Student: The target is a STAS domain-containing protein from Betaproteobacteria.

Target sequence: MEINQDKWSFSGDYTFNEIPIHIEQLNQTSIDNPIILDFTKLKNIDTSLLSFIFEIKRKANLSNQSVKLSKIPKNLINLASLYGVEKYLK

Starting minibinder: MKEELLKEIKEAIEELFEKIEEKTGYKYSDEEKENITKLALDFMKNAKSPESYKVAKRGILSLFLLPVLDKVTDTEELEKQAEKIIEIHKKMQ

Backbone model:
Amino acid sequence: MEINQDKWSFSGDYTFNEIPIHIEQLNQTSIDNPIILDFTKLKNIDTSLLSFIFEIKRKANLSNQSVKLSKIPKNLINLASLYGVEKYLK
Amino acid sequence: MKEELLKEIKEAIEELFEKIEEKTGYKYSDEEKENITKLALDFMKNAKSPESYKVAKRGILSLFLLPVLDKVTDTEELEKQAEKIIEIHKKMQ
Repeated sequence: MEINQDKWSFSGDYTFNEIPIHIEQLNQTSIDNPIILDFTKLKNIDTSLLSFIFEIKRKANLSNQSVKLSKIPKNLINLASLYGVEKYLK
Repeated sequence: MKEELLKEIKEAIEELFEKIEEKTGYKYSDEEKENITKLALDFMKNAKSPESYKVAKRGILSLFLLPVLDKVTDTEELEKQAEKIIEIHKKMQ
């Protein structure tokens, strides 16, 4: 993912094969301000992206920082709705 | 037949819900338990490689903690329970 100050941009595929690299990036990233997760360029996804988004929210919560999701695509909404967790994407 | 492992993993999942309820006072509805359990099992089903199991081990607890993100600061006991769930799943293959 590309981090530009408070904007975290998700481009391309976010499935279980890609997520380990992004987890390592998250480990090296401090959340010291409110952030926006931008999904404008998001492509293929699976449940590993849901878990990853929730890990980001949890890390931000430990630092008392808010997380806003922007440009959420229908496939991500539909995936979250399948498991009754769409409300946590807001 | 892997029926014993299915029973074992479902019991371990229920125990994780119970530990979170004890720590937070939050009460999961039956619908929430069903949804989170399905998500957790489907999430782990995609883990087919060592790298994917690292994702599963790290991410499983975050799925259970969604309703209570602001109420849990000490996760050591919960992390051990989540690890137990992952180890049972690895045996189910």

Every structure here is a model, and every binding outcome is predicted from those models rather than measured.

What does the first swap, P67F, do?

Tutor: Computed binding goes down. Pro67, in a binder loop, only grazes the target's Tyr88, whereas phenylalanine rests against it. That added contact doesn't explain the drop; perhaps proline's rigidity helps shape the loop.

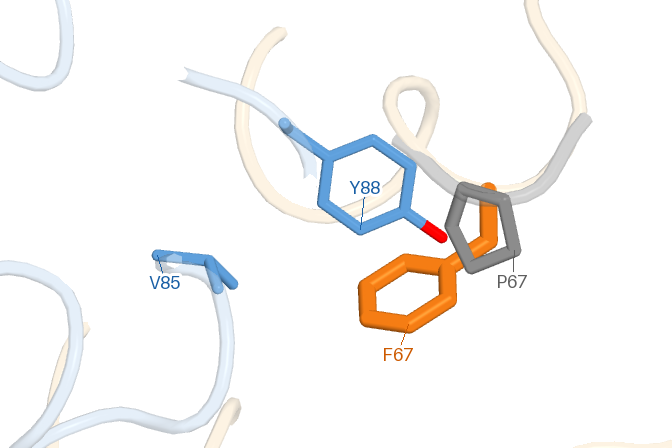
P67F near target Val85 and Tyr88, with the old side chain gray, the new one orange and target residues blue. In every panel, a dashed line is a polar contact in that particular model; some don't hold up in repeat predictions, and the text doesn't count them.

Student: What about L69I, in the same loop?

Tutor: It scores level with the incumbent, still the starting design, so Leu69 stays. Both side chains lie against target Arg58, and isoleucine also reaches Lys57. The backbone hydrogen bond with target Asn61 survives.

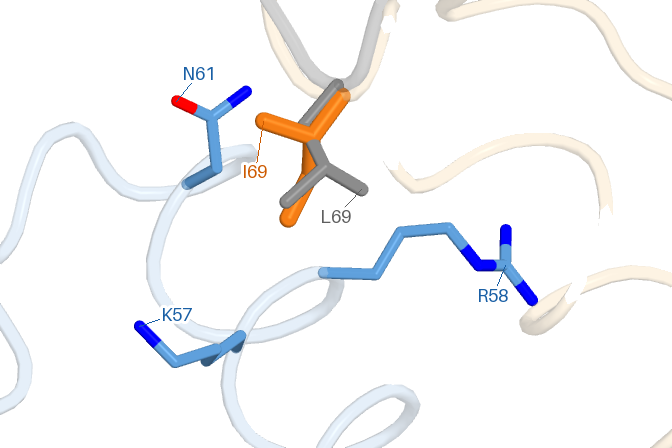
L69I beside target Lys57, Arg58 and Asn61.

Student: And L39E, on the binder's second helix?

Tutor: Predicted affinity falls sharply. Leu39 nestles against target Thr47, Tyr83 and Val85, and with glutamate the binder cannot be placed reliably. Burying a charge on this largely nonpolar patch is probably costly.

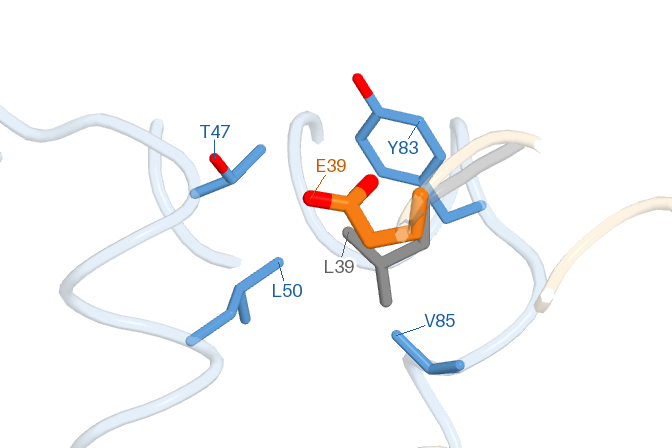
L39E laid onto the earlier pose, with target Thr47, Leu50, Tyr83 and Val85.

Student: How does E32N fare, earlier on that helix?

Tutor: It scores below the incumbent. Glu32 brushes target Lys87 and Tyr88, while asparagine holds no lasting contact, and binder Arg58 stops packing against target Glu55. The negative charge may be useful near the lysine.

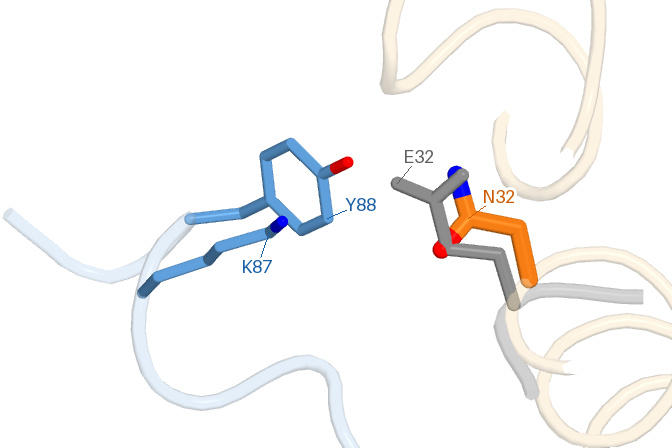
E32N near target Lys87 and Tyr88.

Student: Back in the loop, what comes of L69W?

Tutor: It is inferior by the score. Tryptophan touches target Lys57 and Arg58, but the backbone hydrogen bond with Asn61 goes. The binder's third helix also loses contacts with target Ser51 and Phe54, suggesting that the bulky ring shifts it.

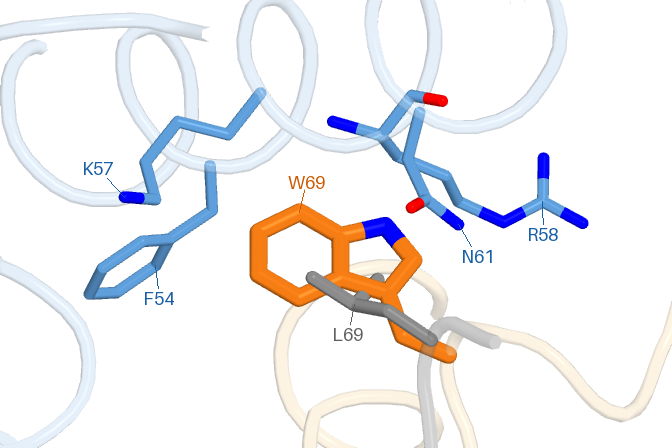
L69W with target Phe54, Lys57, Arg58 and Asn61.

Student: What does S52A do, in the loop between the second and third helices?

Tutor: Computed binding is essentially unchanged, and Ser52 stays. Serine sits against target Phe16, which alanine hardly reaches. Elsewhere, binder Glu51 meets target Pro20, and target Arg58 trades contact with binder Leu65 for a hydrogen bond with binder Ser62. These shifts may cancel out.

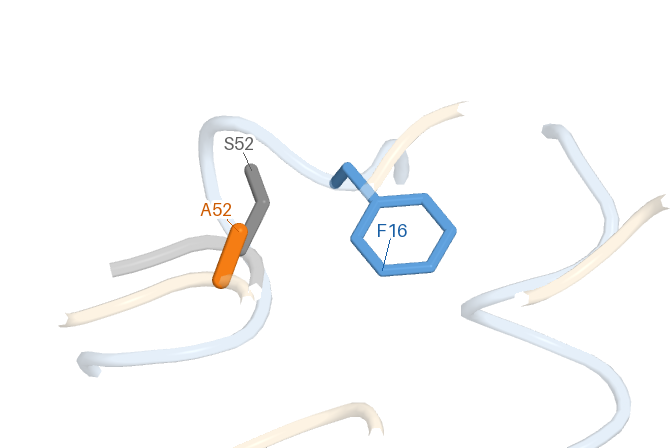
S52A beside target Phe16.

Student: And F43W, on the second helix?

Tutor: Predicted affinity rises, making this the new incumbent. Phe43 lies against target Thr47, Ser48 and Ser51. Tryptophan gives up Ser48 but adds the target's Phe16, Leu50 and Phe54, and hydrogen bonds with Thr47, including its backbone. A broad ring with an NH donor seems to suit this hydrophobic patch with polar groups alongside. Nearby, binder Asp42 moves its hydrogen bond from target Tyr83 to Thr47.

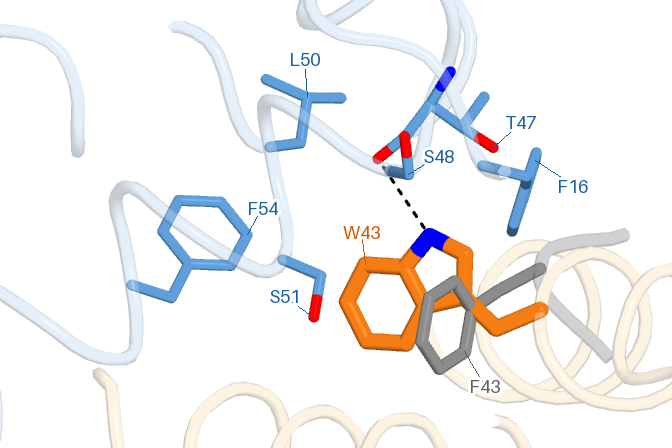
F43W among target Phe16, Thr47, Ser48, Leu50, Ser51 and Phe54.

Student: With Trp43 carried forward, what does L63Y do on the third helix?

Tutor: It scores far below the incumbent. Leu63 leans on target Phe54. Tyrosine keeps that contact, reaches target Ser51 and hydrogen bonds to the backbone of Thr47. Binder Trp43 loses its own bond to that backbone and its packing against target Thr47 and Leu50, so the two rings probably compete for one site.

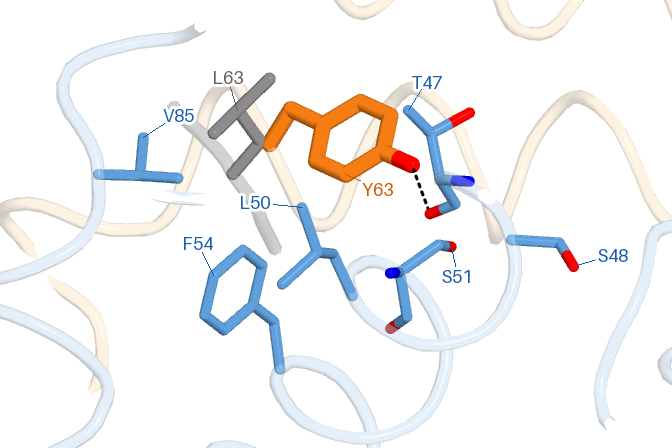
L63Y with target Thr47, Ser48, Leu50, Ser51, Phe54 and Val85.

Student: What happens with L39D?

Tutor: Computed binding goes down steeply. Leucine covers target Thr47 and Tyr83, while the aspartate variant has no dependable modeled arrangement. As with glutamate, the likely trouble is a charge where nonpolar packing is needed.

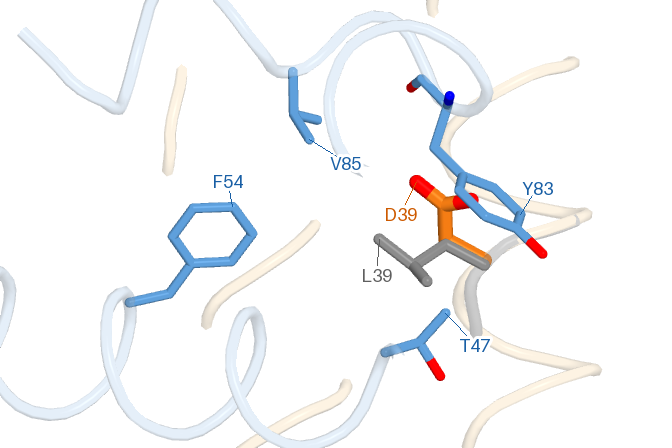
L39D laid onto the earlier pose, with target Thr47, Phe54, Tyr83 and Val85.

Student: The next step is E51Y, in the loop before the third helix. How does it fare?

Tutor: It scores far above the incumbent and takes its place. Glu51 touches target Pro20, whereas tyrosine settles against the target's Phe16, Ile19 and Ser48 and hydrogen bonds to its Ser51. Binder Pro50 also meets target Asn17. The ring plausibly covers nonpolar surface while the hydroxyl holds it in position.

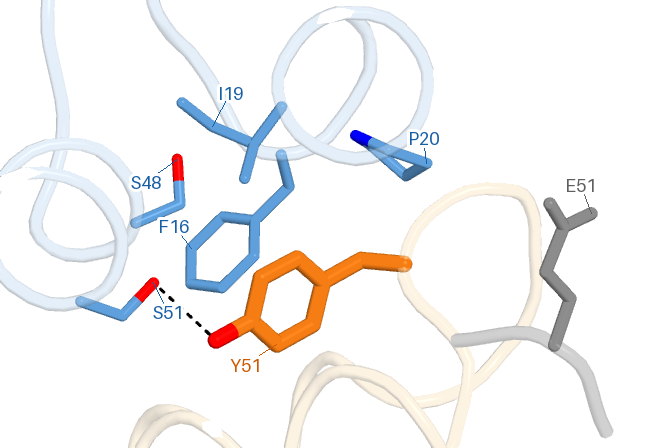
E51Y, with the old binder laid onto the new pose, near target Phe16, Ile19, Pro20, Ser48 and Ser51.

Student: Now with Trp43 and Tyr51, what about D42S on the second helix?

Tutor: Predicted affinity falls a long way. Asp42 hydrogen bonds to target Thr47, but serine only skims that residue, Phe16 and Tyr83. It is probably too short to supply the same bond.

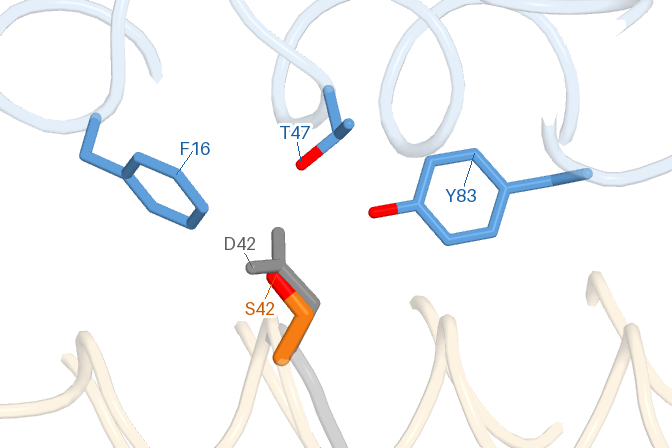
D42S near target Phe16, Thr47 and Tyr83.

Student: And N46H, one turn along?

Tutor: By the score, it is far inferior. Histidine touches target Phe16 just as asparagine does, but binder Tyr51 loses target Phe16 and Ile19, and binder Pro50 loses target Asn17. The larger side chain may crowd that loop.

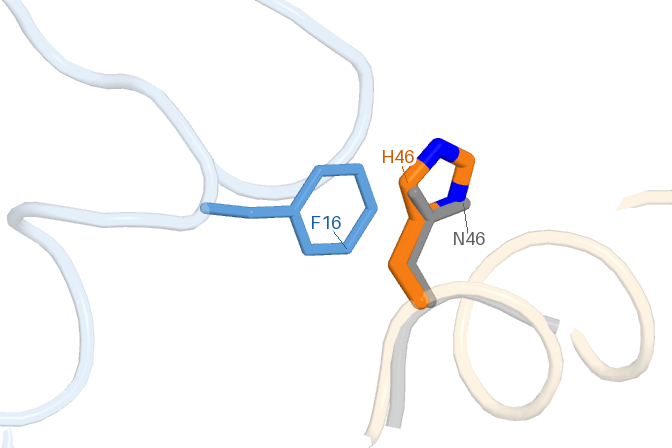
N46H beside target Phe16.

Student: What does L66Y do, on the third helix?

Tutor: Computed binding goes down heavily. Leu66 sits against target Phe54 and Tyr88, and tyrosine adds Val85. However, binder Asp42 and Trp43 lose hydrogen bonds with target Thr47, and the incumbent's salt bridge from Glu32 to target Lys87 breaks. The extra bulk seems to unseat the second helix.

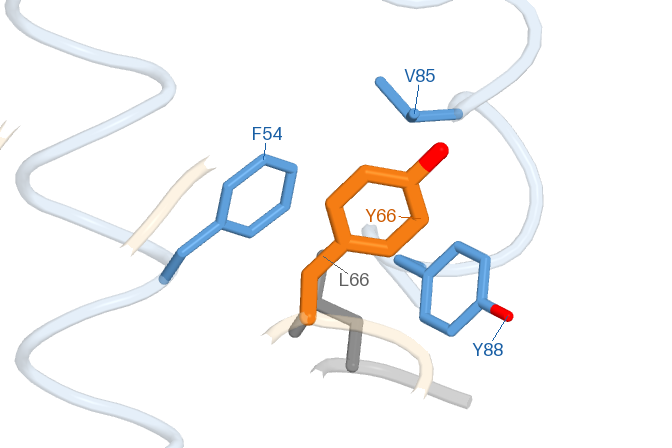
L66Y with target Phe54, Val85 and Tyr88.

Student: How about N46F?

Tutor: This one scores far below the incumbent. Position 46 still contacts target Phe16, but binder Tyr51 no longer does, and binder Pro50 and Asp42 let go of target Asn17 and Thr47, respectively. Together with histidine, this suggests that a ring here displaces its neighbors.

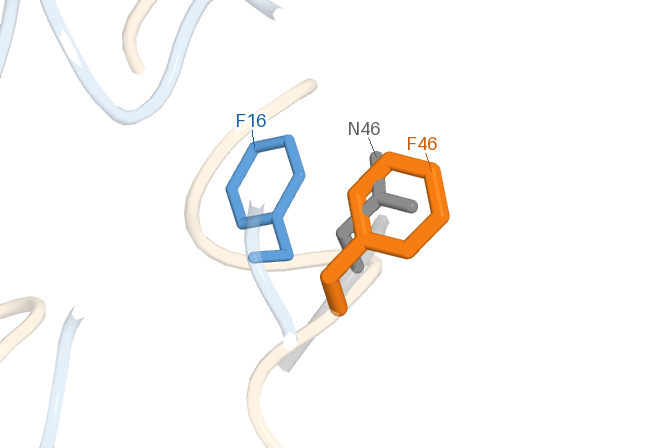
N46F beside target Phe16.

Student: What does L69I do on the present incumbent?

Tutor: Predicted affinity holds about steady, so leucine again stays. Isoleucine keeps target Arg58 and Asn61 and adds Lys57, though this time the backbone hydrogen bond goes, as does binder Val55's contact with target Pro20. Either aliphatic side chain appears acceptable.

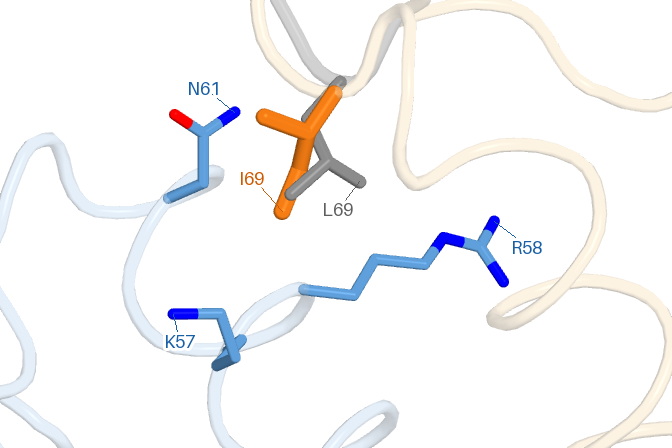
L69I with target Lys57, Arg58 and Asn61.

Student: And T75D, a loop position further along?

Tutor: There is a large fall in predicted affinity. Thr75 scarcely reaches target Arg58, and aspartate forms no stable contact despite the opposite charge. Far away, binder Pro50 and Tyr51 lose packing against target Asn17, Phe16 and Ile19. The local contacts don't explain why.

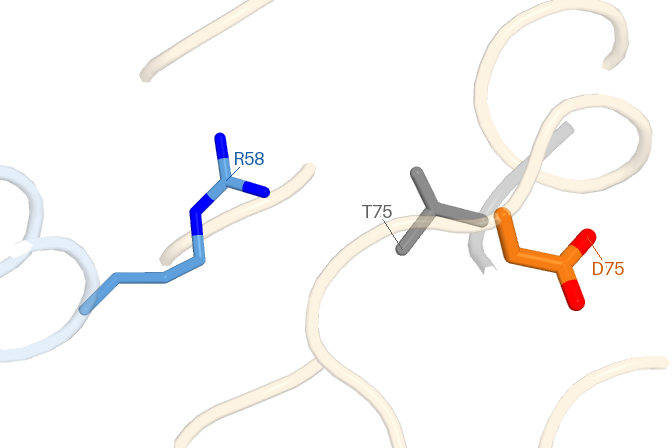
T75D near target Arg58.

Student: What comes of Y51W?

Tutor: It is inferior to the incumbent by the score. Tryptophan gives up tyrosine's contacts with target Phe16, Ile19, Ser48 and Ser51, instead lying on Pro20 and Ile21 and hydrogen bonding to the backbone of Asn17. Larger and lacking the hydroxyl, it apparently cannot use the same niche.

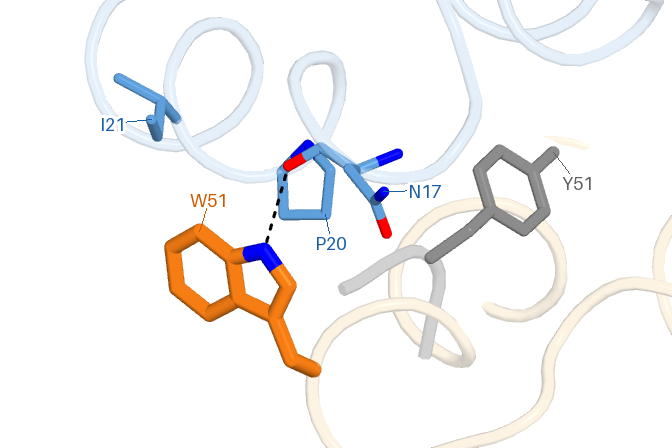
Y51W, with the old binder laid onto the new pose, near target Asn17, Pro20 and Ile21.

Student: And W43A?

Tutor: Computed binding goes down drastically. Tryptophan spans target Phe16, Thr47, Leu50, Ser51 and Phe54, while alanine merely grazes Thr47. Removing the ring takes away its hydrogen bonding and probably leaves a hollow in the interface.

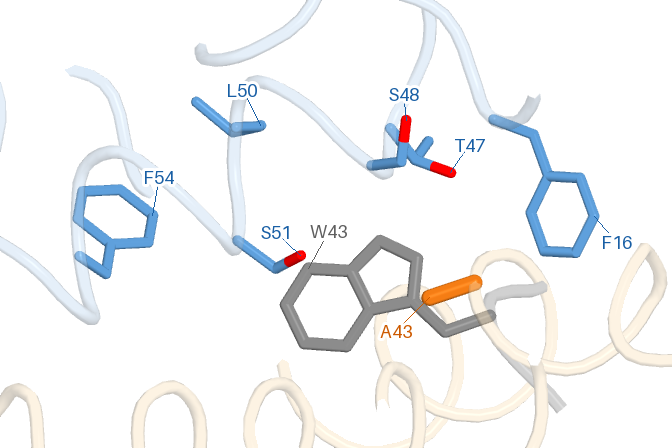
W43A among target Phe16, Thr47, Ser48, Leu50, Ser51 and Phe54.

Student: Which design is best overall?

Tutor: F43W/E51Y, which scores far above the start and has a confidently predicted interface.

Its sequence: MKEELLKEIKEAIEELFEKIEEKTGYKYSDEEKENITKLALDWMKNAKSPYSYKVAKRGILSLFLLPVLDKVTDTEELEKQAEKIIEIHKKMQ

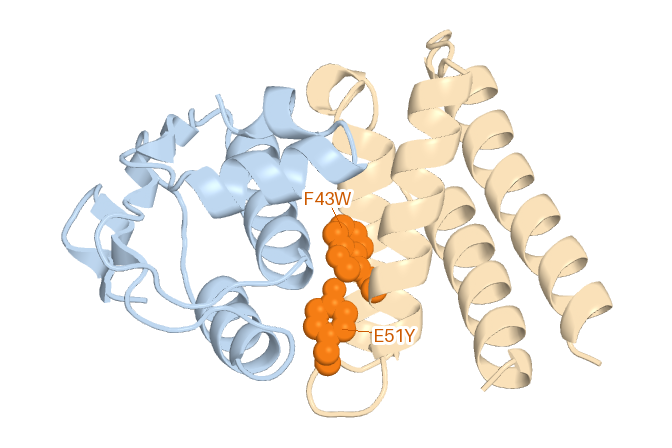
The whole final complex, with the target pale blue, the binder pale orange and the F43W/E51Y side chains as orange spheres.

Student: So what does this target want from a binder?

Tutor: The predictions favor two aromatic anchors that also hydrogen bond: tryptophan at 43, against target Phe16, Thr47, Leu50, Ser51 and Phe54, and tyrosine at 51, covering target Phe16 and Ile19 while bonding to Ser51.

Around them, they favor leucine at binder positions 39, 63 and 66, facing the target surface formed by Thr47, Phe54, Tyr83 and Tyr88. The preferred polar support is Asp42 bonding to target Thr47, Glu32 pairing with target Lys87 and a compact Asn46 beside target Phe16. Binder position 69 accepts leucine or isoleucine.

They disfavor acidic residues at 39 or 75, shrinking 42 to serine or 43 to alanine, tryptophan at 51, and the aromatic rings tried at 46, 63, 66, 67 and 69. A larger side chain can gain contacts of its own and still lower predicted affinity, often while the anchors lose theirs.